The target is the P pilus assembly/Cpx signaling pathway, periplasmic inhibitor/zinc-resistance associated protein from Xanthocytophaga.

Target sequence: MKKVILNILMGLMVIGVSMAQQRMPRTPEQRAEMQTKRLTKEITLTADQQTQVKNILLSRAIKVDSLRADQTMDKSQRMQQLKAIKDEGDVSIQKVLSPEQYKKYLDLQEEQMDKVQQRRQSRQ

Starting minibinder sequence: EIESYEFRAPYYYIEIRQIDDGEYRVRITFLDEDDNDEEKRYELYLDEDDAPFFIDELEDYRDGEYDPEELEEIINLYIWFFGGEEFED

Co-folded model of the target and the binder:
């Protein structure tokens, strides 16, 4: 039966994905772990908050990777979906954080990407 | 099939290079017009499905489809989603 051969190929694909993770810089799990460690440092997350935030960021990373599997999506739809995934993740994180922590979370996003704009403003 | 791609805009220099089959290294340098010290530089990695989409977004900016604020949003989304890390030479 040729379906046994197909299952072996799928098994090899799974092994290949694991080997690709060793050659690729980051898996979804590694990305979520790195971002959780950064937020823990910058926002002072509790252990319980760290667990919840990591799960949210892992789910977000998996959704982003799933967009690459959808060959029917055009460029405009892909960008719209990326923005929606970010917004959904931010809403989920807001539910875990205190209002003060969430403000810091938003400030980190702005600070990271706002240095060029700050220099422009200071020069004018 | 892209082995190397460069993109320059007033506040960004972006290099995308294929470093293995299906693996693309993206380096983003935030440029400063005043010859000050370099702004932050980020490195992230895309696969053969994601790299063409990112390049298409950058080309759309060059073609006038996006303004500078929209380009910044696109760059930020990719850094956030693909675990972009600050690095130094």
């Amino acid at each position: 039966m040729k379906k046994v051969i197909l299952n072996i190929l799928m098994g090899l694909m799974v092994i290949g994905v694991s080997m690709a993770q060793q050659r690729m810089p980051r898996t979804p799990e590694q990305r979520a772990e790195m971002q959780t460690k950064r937020l823990t440092k910058e926002i002072t997350l509790t252990a319980d908050q760290q667990t919840q935030v990591k799960n949210i960021l892992l789910s977000r990373a998996i959704k982003v990777d799933s967009l690459r599997a959808d060959q029917t999506m055009d460029k405009s739809q892909r960008m719209q979906q990326l923005k929606a995934i970010k917004d959904e993740g931010d809403v989920s994180i807001q539910k875990v954080l205190s209002p003060e922590q969430y403000k810091k979370y938003l400030d980190l996003q702005e600070e990271q990407m706002d240095k060029v704009q700050q220099r422009r403003q200071s020069r004018q | 099939e892209i082995e190397s791609y460069e993109f320059r805009a007033p506040y960004y220099y972006i290099e995308i290079r294929q470093i293995d089959d299906g693996e693309y290294r993206v380096r983003i340098t935030f440029l400063d017009e005043d010859d000050n010290d370099e702004e932050k530089r980020y490195e992230l990695y895309l696969d053969e499905d994601d790299a063409p989409f990112f390049i298409d977004e950058l080309e759309d900016y060059r073609d006038g489809e996006y303004d500078p604020e929209e380009l910044e949003e696109i760059i930020n989304l990719y850094i956030w989603f693909f675990g972009g890390e600050e690095f130094e030479d």

All structures and binding outcomes here are computed predictions, not experimental measurements.

Round 1 mutates the binder from Y to N at position 78, F to W at position 82 and E to K at position 85, and ranks worse than the starting design. The first two sit in helix 2 and the third in the following loop. Neither design settles into a reliable pose on the target, so contacts cannot explain the loss.

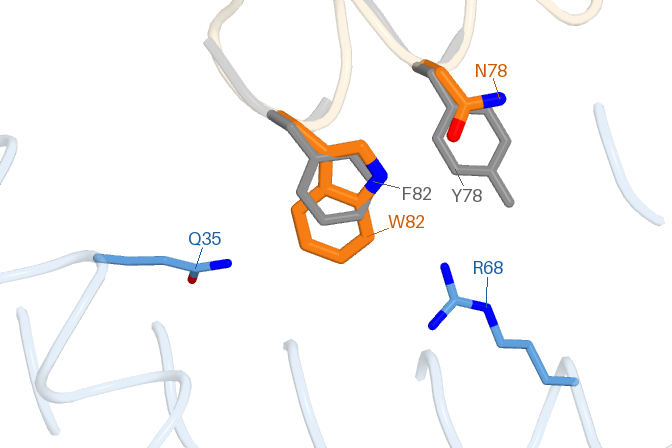
F to W at 82 and Y to N at 78 near target Q35 and R68, with the old binder laid onto the new pose; old side chains are gray, new ones orange and target residues blue. Here and below, any dashes link polar atoms that lie close in one sampled model; the text counts only contacts that most of the models share.

Round 2 returns to the start and tries L to F at position 77, F to W at position 81 and G to Y at position 83. Predicted binding is reduced. All three add aromatic bulk in or just after helix 2, but the placement stays uncertain, so there is no telling whether crowding is responsible.

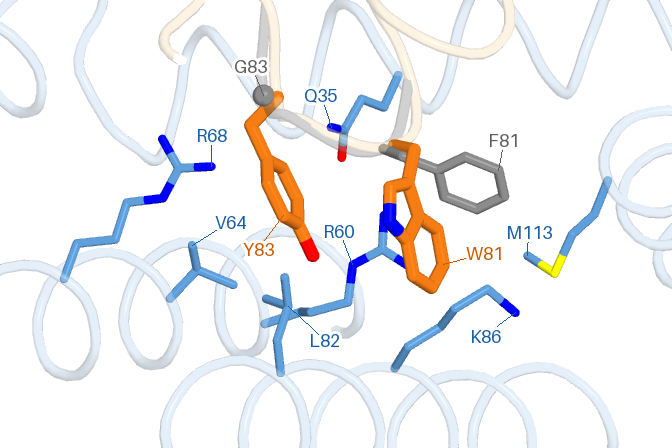
F to W at 81 and G to Y at 83 near target R60, V64, L82 and K86, with the old binder laid onto the new pose.

Round 3 combines E to W at position 39, D to E at position 49 and L to V at position 77, for a predicted loss. The mutations are spread over a loop, helix 1 and helix 2, and again there is no dependable pose to interpret.

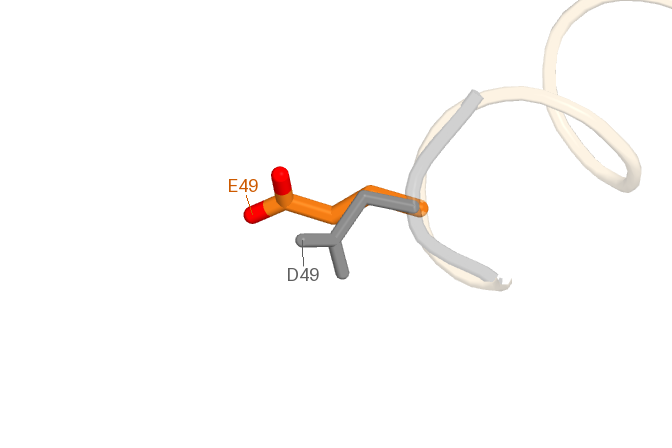
D to E at 49, with the old binder laid onto the new pose and no target residue near enough to draw.

Round 4 makes one mutation, F to Y at position 81, and ranks worse. The added hydroxyl alone is therefore unfavorable at this helix 2 position in the starting design, although the unresolved pose leaves the reason open.

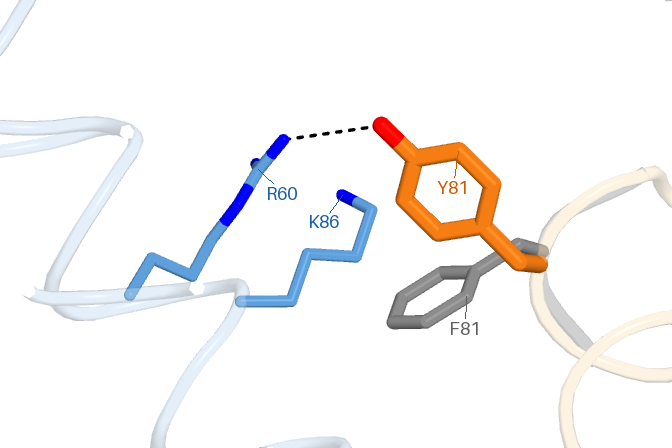
F to Y at 81 near target R60 and K86, with the old binder laid onto the new pose.

In round 5, D to Y at position 56 leaves predicted binding essentially unchanged. Trading an acid for an aromatic ring at this spot in helix 1 does not settle the binder's placement.

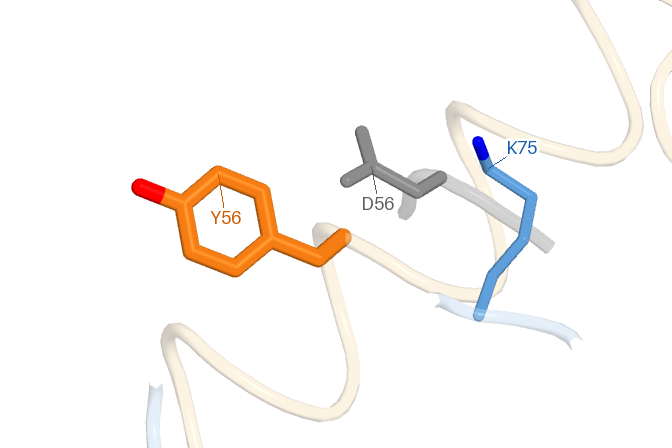
D to Y at 56 beside target K75.

Round 6 tries W to Q at position 80 and ranks about the same. This helix 2 residue now shows a backbone hydrogen bond to target Q35, but that brings no advantage, and the starting design remains the running best.

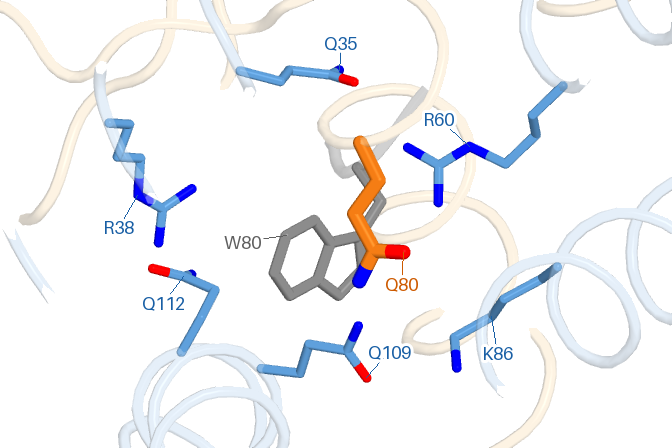
W to Q at 80 among target Q35, R38, R60, K86, Q109 and Q112.

Round 7 changes D to N at position 50, and the predicted gain is large. The binder now has a well-defined pose, with N50 in helix 1 hydrogen bonding to target R68. Since this is the only mutation, it gets the credit. Losing an acid next to an arginine may seem an odd way to improve, but target D65 is also nearby. A plausible inference is that the neutral amide can engage R68 without being repelled by D65. This design becomes the running best.

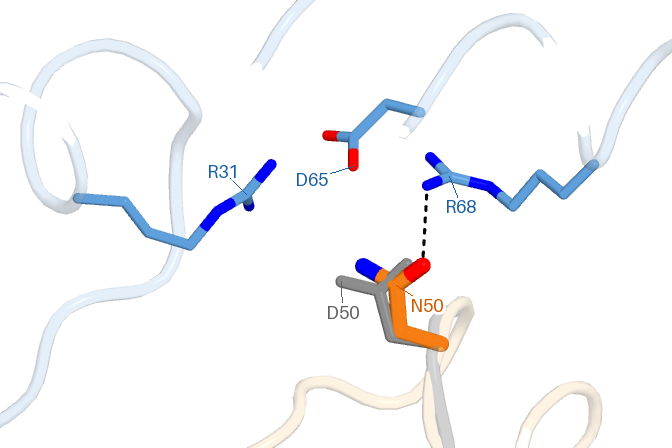
D to N at 50 near target R31, D65 and R68, with the old binder laid onto the new pose.

Round 8 adds K to Q at position 40, E to Y at position 73 and F to E at position 82. The result ranks worse than the running best. Q40 gains contact with target K115 and R119, while Y73 reaches target M79 and M113 but gives up the salt bridge to K83.

At position 82, the phenyl ring lies against target R31 and V64. Its replacement forms salt bridges with R31 and R68, but leaves V64 and puts a negative charge near D65. Binder W80 also loses target K86, and binder F81 loses target I85. The new charge pairs may not make up for the lost nonpolar packing, though no mutation is tested alone.

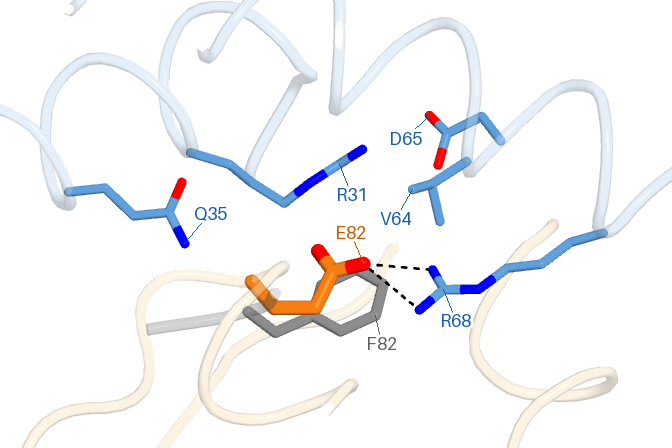
F to E at 82 among target R31, Q35, V64, D65 and R68.

Round 9 brings E to D at position 39, E to L at position 69 and L to K at position 77. Predicted binding is sharply reduced, and the pose is no longer reliable. In the running best, binder E39 pairs with target R119, E69 only grazes target Q117, and L77 rests against target K86. A lysine facing K86 could be repelled, and the shorter D39 might miss R119, but neither idea can be checked without a pose.

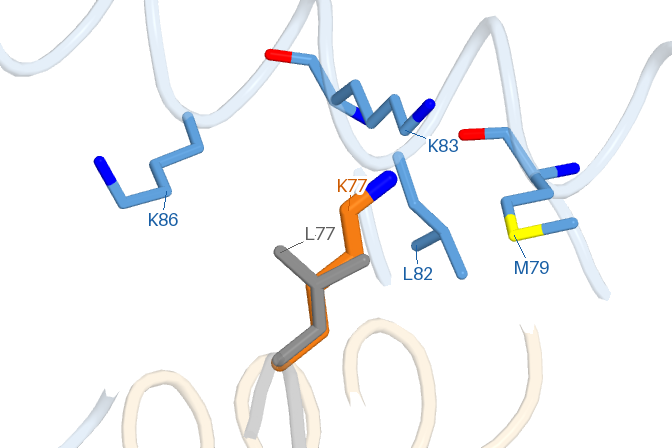
L to K at 77 near target M79, L82, K83 and K86, with the variant laid onto the earlier pose.

Round 10 tries F to W at position 53, N to I at position 76 and W to F at position 80, with no real change in predicted binding. W53 keeps target R68 and adds R78. I76 exchanges a hydrogen bond to target Q112 for contact with V116. F80 keeps the backbone bond to target Q35 and trades Y105 for R60. Elsewhere, binder D34 loses its salt bridge to target R123. The gains and losses may simply cancel, and the round 7 design stays.

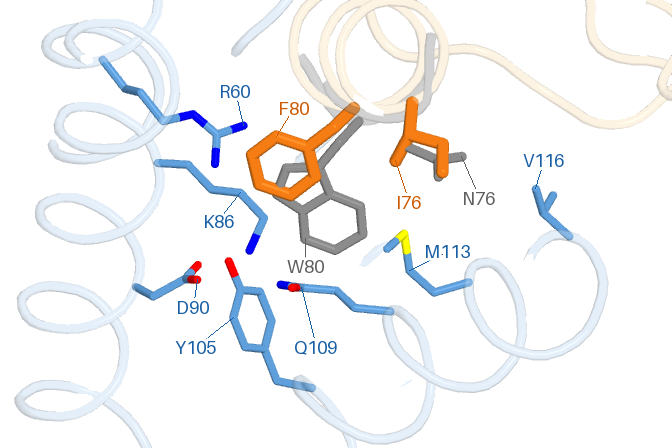
W to F at 80 and N to I at 76 near target R60, K86, Y105, Q109, M113 and V116.

Round 11 mutates E to W at position 23, E to A at position 33 and E to K at position 72, and ranks worse. In strand 3, W23 replaces salt bridges to target R23 and R26 with packing on M24 and R26. A33 loses a faint contact with target R120 and R123, and K72 makes only slight contact with target M113 and Q117. The salt bridge from binder D34 to R123 also goes. Removing this much negative charge opposite a basic target could explain the predicted loss.

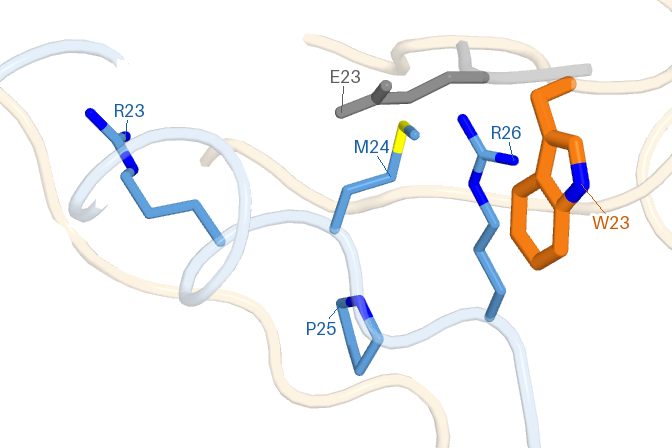
E to W at 23 beside target R23, M24, P25 and R26.

Round 12 combines F to M at position 53, Y to F at position 66 and E to A at position 70. Predicted binding is about unchanged. M53 covers target R68 and R78, just as tryptophan does, suggesting that this position accepts various large nonpolar side chains. F66 loses the tyrosine's contact with target M79, while position 70 hardly reaches M79 in either form. None of these is kept.

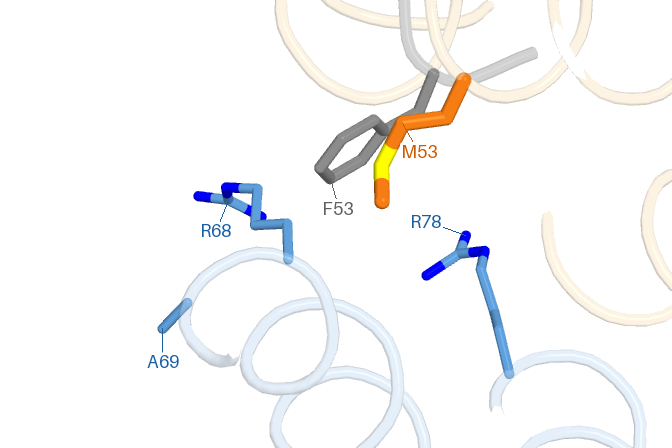
F to M at 53 near target R68, A69 and R78.

Round 13 makes Y to F at position 12, D to E at position 20 and E to L at position 23. Predicted binding is improved, and all three carry into the new running best. Position 12 has no lasting target contact either way. The longer E20, in strand 2, shifts its salt bridge from target R23 to R26, while L23 lies against target M24 and R26.

W23 touches those same residues in round 11, so that packing alone does not guarantee a predicted gain. It may help that E20 now takes over the charge pairing with R26, but the mutations are not separated.

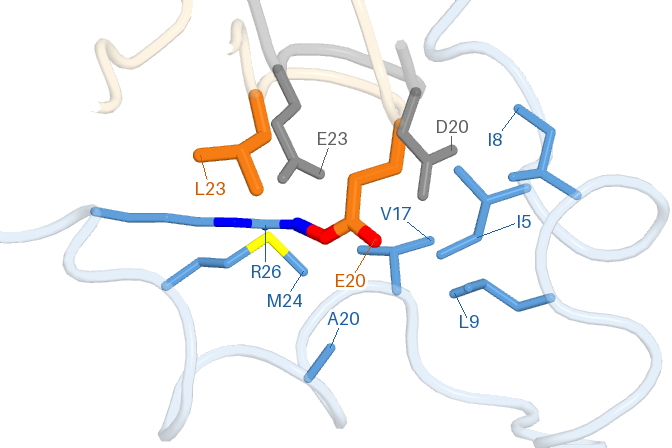
E to L at 23 and D to E at 20, with target residues including M24 and R26.

Round 14 changes Y to L at position 11, D to H at position 32 and I to W at position 74. It ranks better and becomes the running best. L11 gives up the tyrosine's contacts with target V116 and R119. Meanwhile loop residue 32, which only brushes R119 as aspartate, hydrogen bonds and packs with it as histidine. W74 keeps the contact with target M79.

Elsewhere, binder E57 gains a salt bridge to target K75 and binder E69 packs against target R120, while binder D49 lets go of target R68. H32 is a plausible contributor, but the predicted gain belongs to the set.

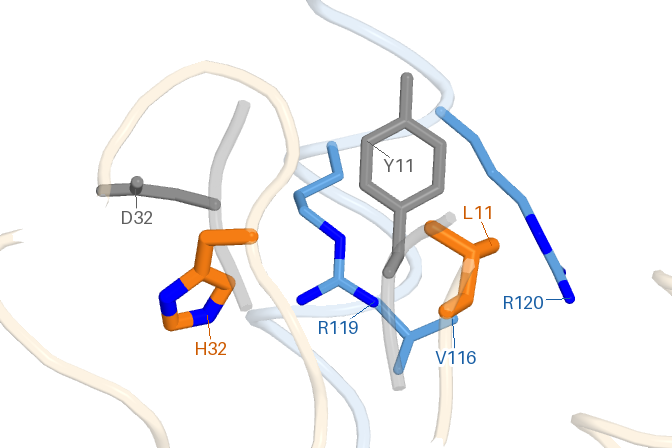
D to H at 32 and Y to L at 11 near target V116, R119 and R120.

Round 15 tries H to G at position 32, E to Y at position 69 and L to M at position 77, giving a predicted loss. Glycine has no side chain to hold target R119, and Y69 still touches target R120 but cannot form the glutamate's salt bridge. M77 extends the leucine's contacts with target L82 and K86 to M79 and K83, and binder W74 also packs more widely. That extra packing apparently fails to offset the lost polar interactions.

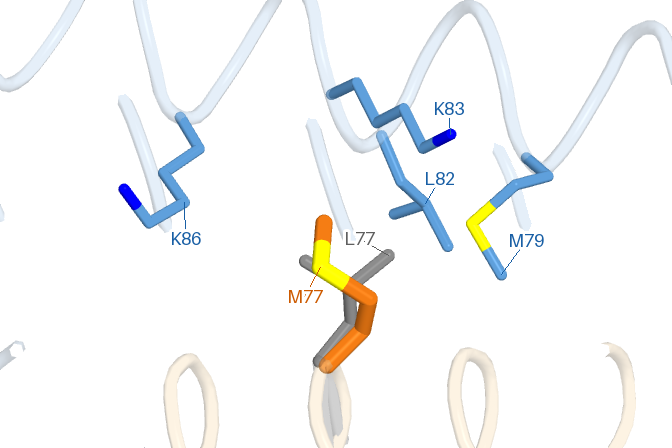
L to M at 77 among target M79, L82, K83 and K86.

Round 16 combines E to K at position 20, Y to I at position 45 and E to L at position 72, and ranks far worse. K20 loses target R26, as might be expected of like charges. I45, in strand 4, touches target P25 in place of M24. L72 loses a salt bridge to target R120 and scarcely reaches V116. The whole pose shifts, breaking the hydrogen bond from binder N50 to target D65 and the packing of binder E69 on R120. The two lost acids are likely suspects, though position 45 may contribute.

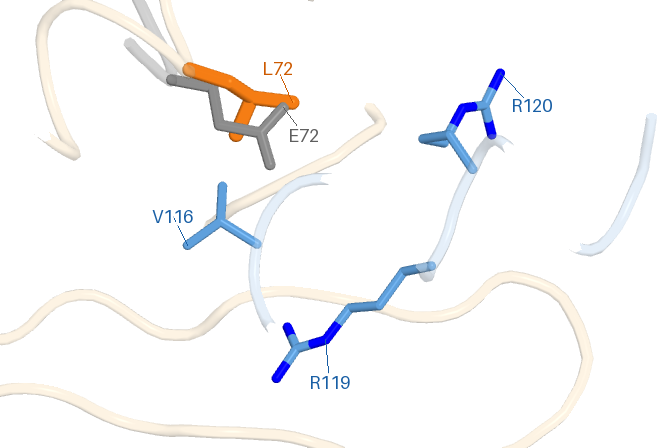
E to L at 72 near target V116, R119 and R120.

The best design overall is the one from round 14, which carries the mutations of rounds 7, 13 and 14. It ranks far better than the start and has a confidently predicted interface.

Final sequence: EIESYEFRAPLFYIEIRQIEDGLYRVRITFLHEDDNDEEKRYELYLDEDNAPFFIDELEDYRDGEYDPEELEEWINLYIWFFGGEEFED

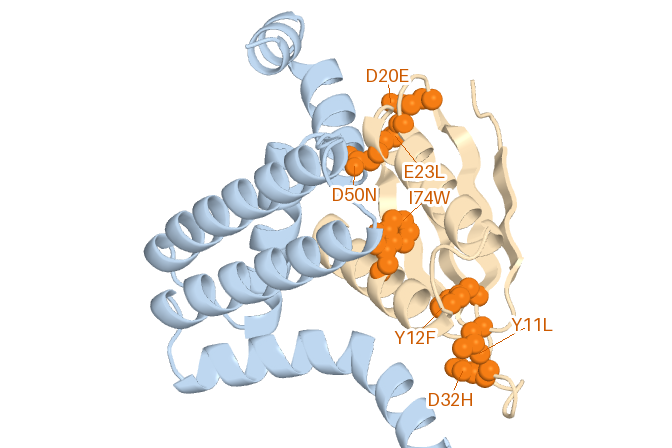
The final complex, with the target pale blue, the binder pale orange and side chains that differ from the start as orange spheres.

For this target, the predictions most clearly favor a neutral amide at binder position 50, hydrogen bonding to target D65 and R68. They also favor a nonpolar face on helix 2, inferred mostly from the modelled contacts. Binder W74 and L77 cover target M79, L82 and K86, W80 meets K86, Y105 and Q109, and F81 and F82 pack around V64. Binder F53 adds a large nonpolar side chain against target R68 and R78.

Around that face, the favored design matches the target's basic residues with acids: binder E20 with R26, D34 with R123, E57 and D60 with K75, E69 and E72 with R120, E73 with K83, and E85 with R38. Binder L23 against target M24 and H32 against target R119 also belong to sets with predicted gains.

The predictions argue against aspartate at 50 and tyrosine at 81, each tested alone in the starting design. From combined mutations, they more tentatively argue against an acid at 82, lysine at 20, 72 or 77, glycine at 32, and giving up the salt bridges to target R120 for extra bulk.